Designing a minibinder for a DUF1801 protein

The target is a DUF1801 domain-containing protein from Methanococcoides.

Target sequence: MEDEKQNIFNGLRFILSSYVPPLSVKIDESRRYDIYGTKPVQIGRTKKKDMFFAFIIIQKYHVGFYFSPIYTHKDRFDDATEELLHLLKGKSCFHIKRFNAAVFEDIRQLMDKGIKIYEEEGWV

Starting binder: SREEIERAVILKAMAIMEDFARKVNELWEKAEENDEEEDLEEEYEELVKEENESFDELEEEAAAQ

Predicted structure:
């Protein structure tokens, strides 16, 4: 159980780290990994130093993969597989309970599209 | 304008997600410090509920614009 969650986490961290650069790491711990965009952004009168992209965290019954583009640009993800969407709980969190190469490949495809979105927005 | 409203919604949605991420991290940091693992599921589910309520409020505000 804990070994499988750690294997899932390590696999996801490996995938996410391949997008650094252009993303940057905010938290890098044995049970949590957070990545952000790198460019300052002004939307209206609000300024942000960088835009949240994703994080992964080991939780009691699963590994959570929180991926902001799935909510902020949801129309860009109409091609997501049913298997992947079944894991989505709430607005932006996938609950991953098993080490599964097909799910990892689906997540890699999410990351590819997410990084393109952040490039288009000027957030990286 | 419509574009300004959409970008403001994105900014607010990002803040909701960042606040949720921070609270989840704080929950797990507390558990690690105290070596406690029980009942985190209930607190986590409450955080999820709060996030969903925040998104619902955001969508209501955007629709009223």
């Amino acid at each position: 159980m804990e070994d499988e969650k750690q294997n899932i986490f390590n696999g996801l961290r490996f995938i996410l780290s391949s997008y650094v650069p252009p993303l940057s790491v905010k938290i890098d711990e044995s049970r949590r990994y957070d990545i952000y965009g790198t460019k300052p952004v002004q939307i209206g009168r609000t300024k942000k130093k960088d835009m949240f992209f994703a994080f992964i965290i080991i939780q009691k019954y699963h590994v959570g993969f929180y991926f902001s583009p799935i909510y902020t640009h949801k129309d860009r993800f109409d091609d997501a597989t049913e298997e992947l969407l079944h894991l989505l709980k709430g607005k932006s969190c996938f609950h991953i309970k098993r080490f599964n190469a097909a799910v990892f490949e689906d997540i890699r495809q999410l990351m590819d599209k997410g990084i393109k979105i952040y490039e288009e927005e000027g957030w990286v | 304008s419509r574009e300004e409203i959409e970008r403001a919604v994105i900014l607010k949605a990002m803040a909701i997600m960042e606040d949720f991420a921070r609270k989840v991290n704080e929950l797990w940091e507390k558990a690690e410090e105290n070596d406690e693992e029980e009942d985190l599921e209930e607190e986590y589910e409450e955080l999820v509920k709060e996030e969903n309520e925040s998104f619902d409020e955001l969508e209501e505000e955007a629709a009223a614009q």

All structures and binding effects described here come from computation, not from measurement.

The first trial, Ala21Gly/Asn25Tyr, appears to improve predicted binding. On the binder's first helix, Asn25 hydrogen-bonds to target Arg32, whereas Tyr25 lies against that arginine and reaches target Glu29 for a hydrogen bond. Gly21 gives up the alanine's contact with target Phe55. The tyrosine's reach may outweigh that loss, though the mutations cannot be credited separately. This becomes the current lead.

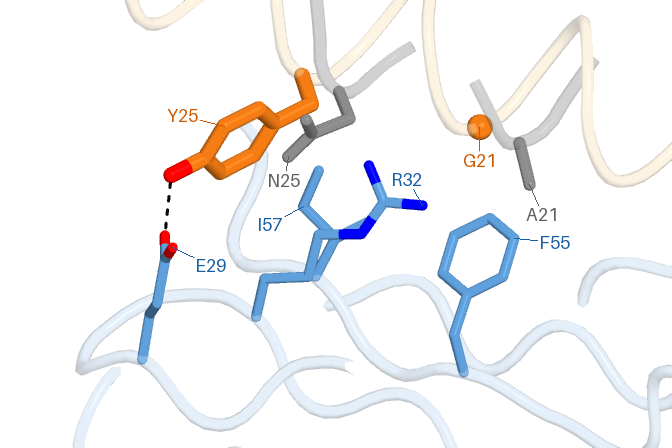
Asn25Tyr and Ala21Gly, with old side chains gray and new ones orange, beside target Glu29, Arg32, Phe55 and Ile57 in blue. Dashes in these pictures mark polar contacts in a single prediction; the discussion ignores those that don't recur across predictions.

For Ala13Gly/Glu41Met/Tyr44Trp, the computed verdict is detrimental. On the second helix, Met41 and Trp44 both settle against target Lys60, but Gly13 nearly loses the alanine's contact with target Tyr71, and binder Ile10 and Met14 leave target Trp123. Those first-helix losses may dominate, and the lead stays.

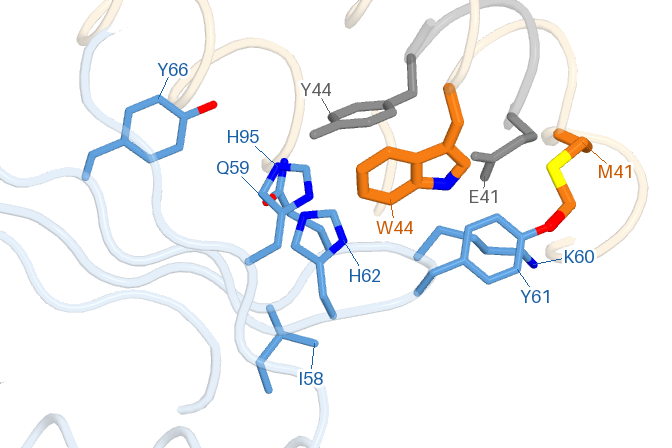
Tyr44Trp and Glu41Met near target Gln59, Lys60 and Tyr61.

The Met17Phe/Val48Gln variant, set against the current lead, is predicted to bind equally well. Phe17 keeps the methionine's contacts with target Phe52, Ser68 and Ser92 and adds Tyr71, while Gln48 only grazes target Tyr66. A ring seems tolerated at position 17, but neither mutation is kept.

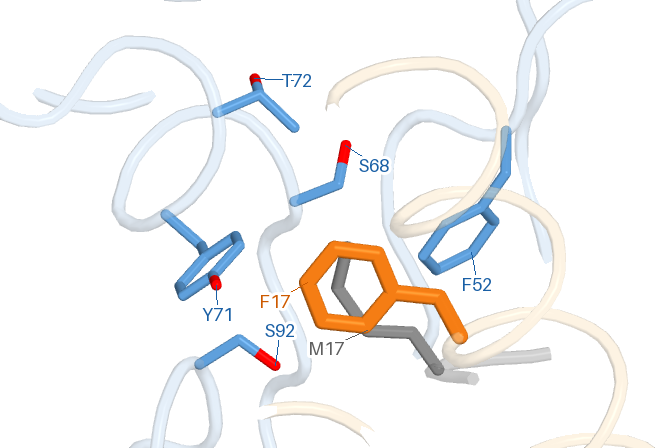
Met17Phe among target Phe52, Ser68, Tyr71 and Ser92.

Met17Phe/Tyr25Arg/Trp28Gln appears to leave predicted binding unchanged. Phe17 sits as before, and Arg25 turns the hydrogen bond with target Glu29 into a salt bridge. Gln28 trades the tryptophan's packing against target Gln59 and Lys60 for a hydrogen bond to the backbone of target Ile58. Gains and losses may cancel, and the lead stands.

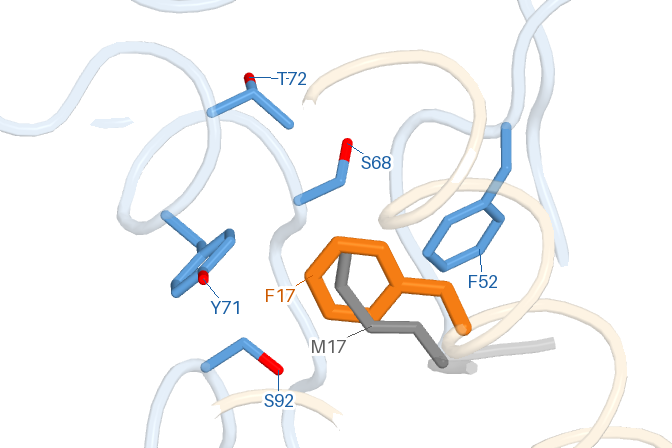
Met17Phe with target Phe52, Tyr71, Thr72 and Ser92.

Leu40Asn/Glu41Tyr is computed to be inconsequential and is set aside. Binder position 40 has no lasting target contact either way. Tyr41 rests on target Tyr61, where Glu41 only brushes Lys60 and Tyr61, but that ring contact seems to add little.

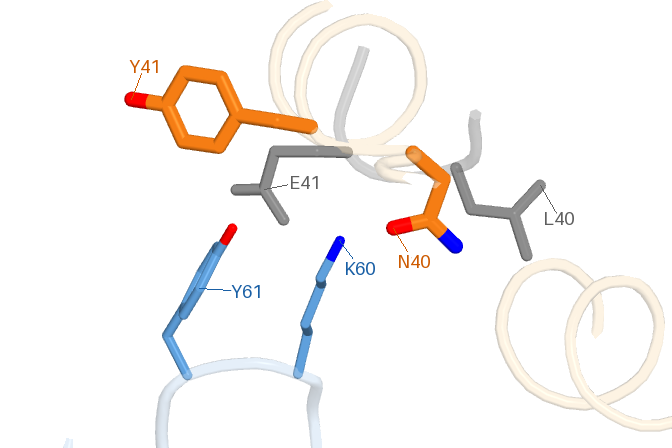
Glu41Tyr and Leu40Asn with target Lys60 and Tyr61.

Against the current lead, Glu6Arg/Glu29Lys is predicted to be a far stronger binder. Glu6 has no steady partner, whereas Arg6 forms a salt bridge with target Glu121. Binder Lys29 makes no steady contact, though it may ease repulsion from target Glu29, which lies near this position in the starting design. Better charge matching is the likely reason, despite a lost salt bridge between binder Glu18 and target Lys48. Both mutations carry forward.

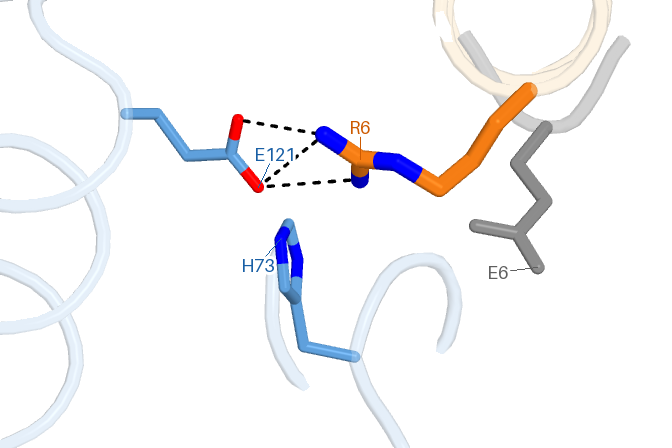
Glu6Arg beside target His73 and Glu121.

Ile10Val/Tyr25Arg appears to impair predicted binding severely and is dropped. The smaller Val10 still touches target Thr72 and Trp123. Arg25 pairs with target Glu29 but loses the tyrosine's packing against target Arg31 and Ile57. Since Arg25 is tolerated in an earlier combination, the cost may come from the valine or from the new background, where binder Lys29 puts another positive charge a turn away.

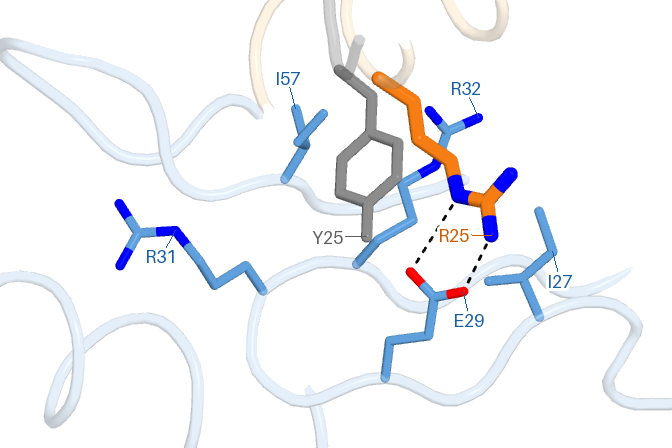
Tyr25Arg with target Glu29, Arg31, Arg32 and Ile57.

The computed verdict on Arg7Asn/Glu18Ser/Glu59Arg is strongly detrimental. In the current lead, Arg7 forms a salt bridge with target Glu121, Glu18 hydrogen-bonds to target Tyr36, and Glu59 pairs with target Lys91. The variant cannot be placed reliably on the target, so blaming the loss of these anchors is an inference. It is discarded.

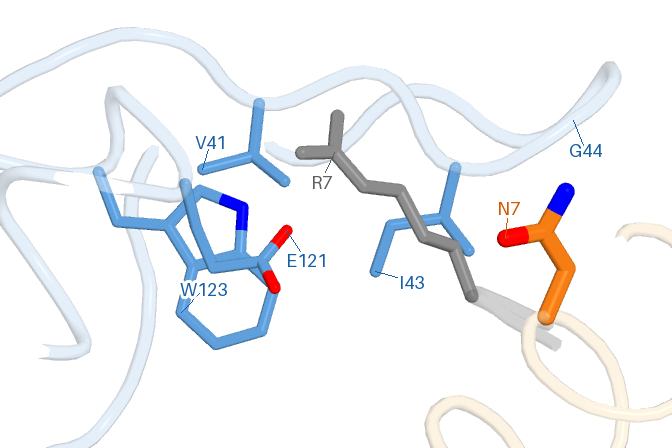
Arg7Asn with target Ile43, Glu121 and Trp123.

Compared with the current lead, Tyr25Leu/Glu41Thr is a weaker predicted binder. Leu25 cannot hydrogen-bond to target Glu29 and only skims target Arg32 and Ile57. Thr41 gains a hydrogen bond to target Lys60, apparently too little to replace the tyrosine's ring and hydroxyl, and the lead holds.

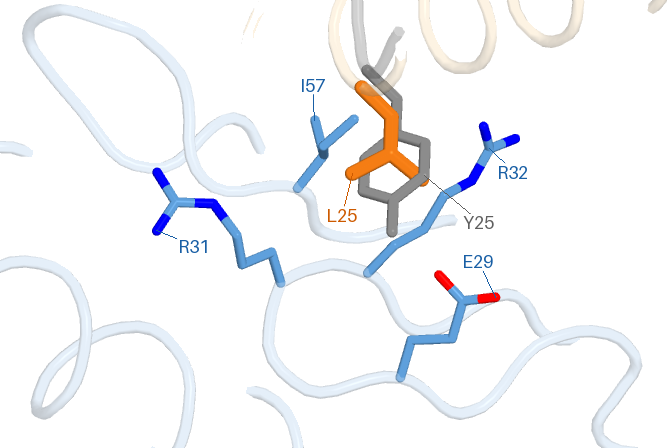
Tyr25Leu near target Glu29, Arg31, Arg32 and Ile57.

Arg7Asp/Met17Trp/Glu59Val appears to weaken modelled binding sharply and is not kept. No dependable bound structure emerges. Plausibly Asp7 repels target Glu121, Trp17 is too bulky for the methionine's place by target Phe52, and Val59 forfeits polar bonds to target Tyr71 and Lys91.

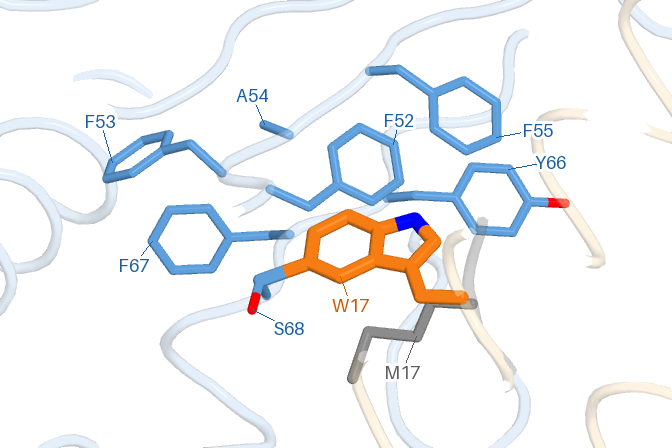
Met17Trp with target Phe52, Phe55, Tyr66 and Ser68.

Val24Ile/Glu38Ala comes out as inconsequential in the prediction. Ile24 keeps the valine's contact with target Gln59 and adds Tyr66, while binder residue 38 scarcely reaches target Lys60 in either form. These positions seem permissive, and the lead is unchanged.

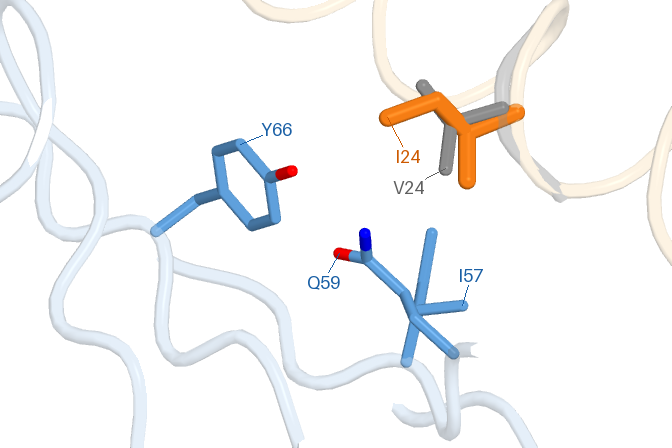
Val24Ile beside target Ile57, Gln59 and Tyr66.

The Arg7Tyr/Glu18Ile variant is expected to bind more weakly than the current lead. Tyr7 lies against target Ile43 and Trp123 and hydrogen-bonds to Glu121, but cannot keep the salt bridge. Ile18 retains target Phe52 and loses the hydrogen bond to target Tyr36. Packing seems a poor substitute for these polar pairings, so neither mutation stays.

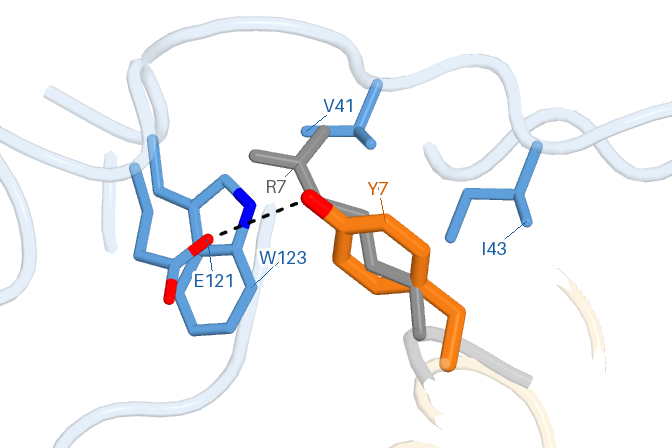
Arg7Tyr among target Val41, Ile43, Glu121 and Trp123.

Met14Gln/Arg22Gln/Asp35Gly appears to strengthen predicted binding. Met14 simply packs against target Met51, Phe52 and Trp123. Gln14 stays against target Phe52 and hydrogen-bonds to its backbone and to target Ser68 and Tyr118, suggesting that an amide satisfies polar groups in this otherwise greasy site. Gln22 hydrogen-bonds to target Arg32, which the like-charged Arg22 hardly contacts, and Gly35 sits in the loop without a target partner. All three enter the current lead and share the credit.

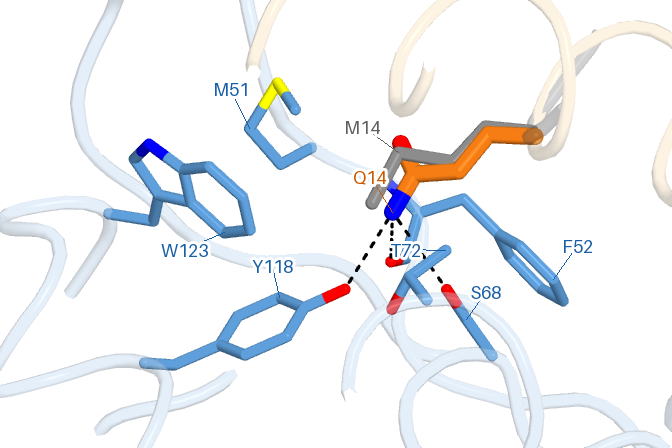
Met14Gln with target Phe52, Ser68, Tyr118 and Trp123.

For Val48Gln/Asn52Glu, the computed verdict is neutral. Neither second-helix position engages the target steadily before or after, which probably explains the indifference, and the lead remains.

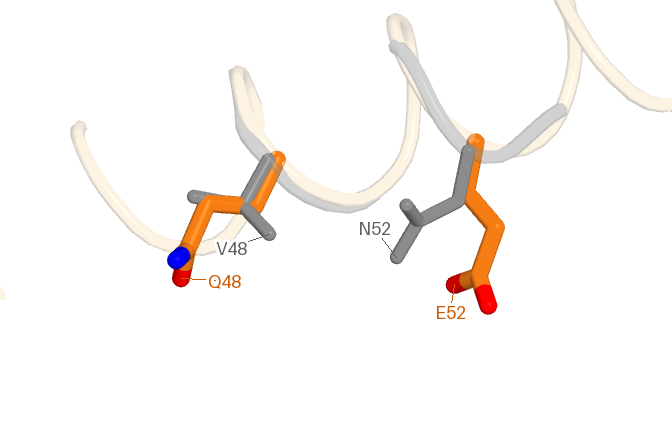
Val48Gln and Asn52Glu, with no target residue near enough to show.

Set against the current lead, Glu38Asp/Glu41Tyr/Val48Gln is predicted to be a weaker binder and is rejected. Binder residues 38 and 48 still make little or no contact. Tyr41 again rests on target Tyr61, but this time it replaces a Glu41 that forms a salt bridge with target Lys60. That may be why a previously tolerated mutation now accompanies a loss.

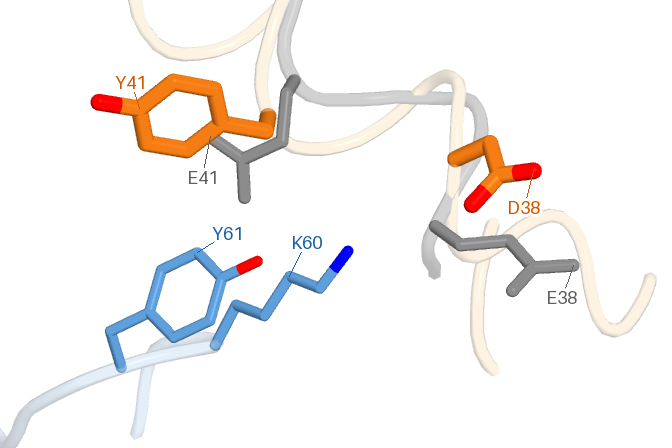
Glu41Tyr and Glu38Asp near target Lys60 and Tyr61.

Arg6Tyr/Met17Arg appears to damage predicted binding badly, leaving the lead in place. The variant's position on the target is uncertain. Presumably Tyr6 gives up the salt bridge to target Glu121, while Arg17 forces a charge between target Phe52 and Tyr71.

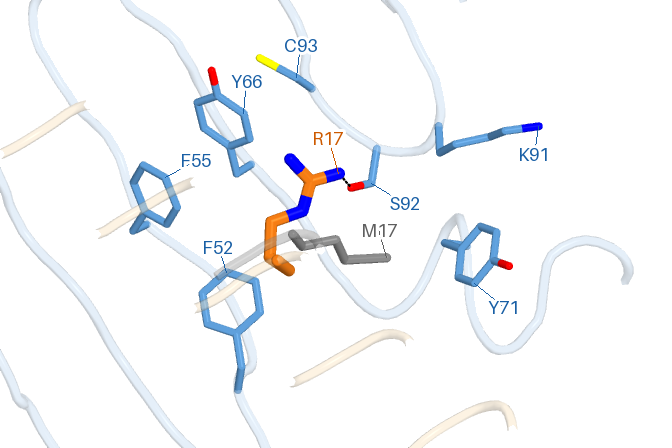
Met17Arg with target Phe52, Tyr71, Lys91 and Ser92.

The best design overall carries Glu6Arg/Met14Gln/Ala21Gly/Arg22Gln/Asn25Tyr/Glu29Lys/Asp35Gly. It is predicted to bind far better than the start, with a confidently modelled interface.

Final binder: SREEIRRAVILKAQAIMEDFGQKVYELWKKAEENGEEEDLEEEYEELVKEENESFDELEEEAAAQ

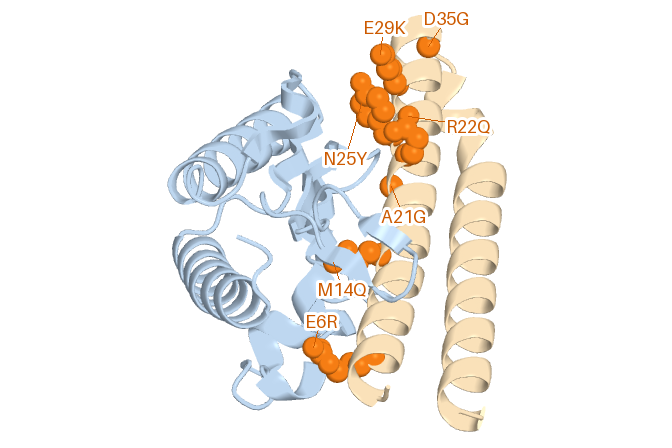
The final complex, with the target pale blue, the binder pale orange and side chains that differ from the start as orange spheres.

The predictions favor an interface carried mainly by the binder's first helix, although every preference is inferred from mutations made in groups. They favor arginines at 6 and 7 facing target Glu121, nonpolar side chains at 10 and 13, glutamine at 14 for target Ser68, Tyr118 and the Phe52 backbone, and methionine or phenylalanine at 17. Farther along, they favor glutamate at 18 for target Tyr36, a neutral amide at 22 beside target Arg32, and tyrosine at 25 spanning target Glu29, Arg32 and Ile57. On the second helix, glutamates at 41 and 59 complement target Lys60 and Lys91.

They argue against trading these charged and polar partners for packing alone, and against arginine or tryptophan at binder position 17. Changes at binder positions 40, 48 and 52, which make little or no target contact, are expected to offer little.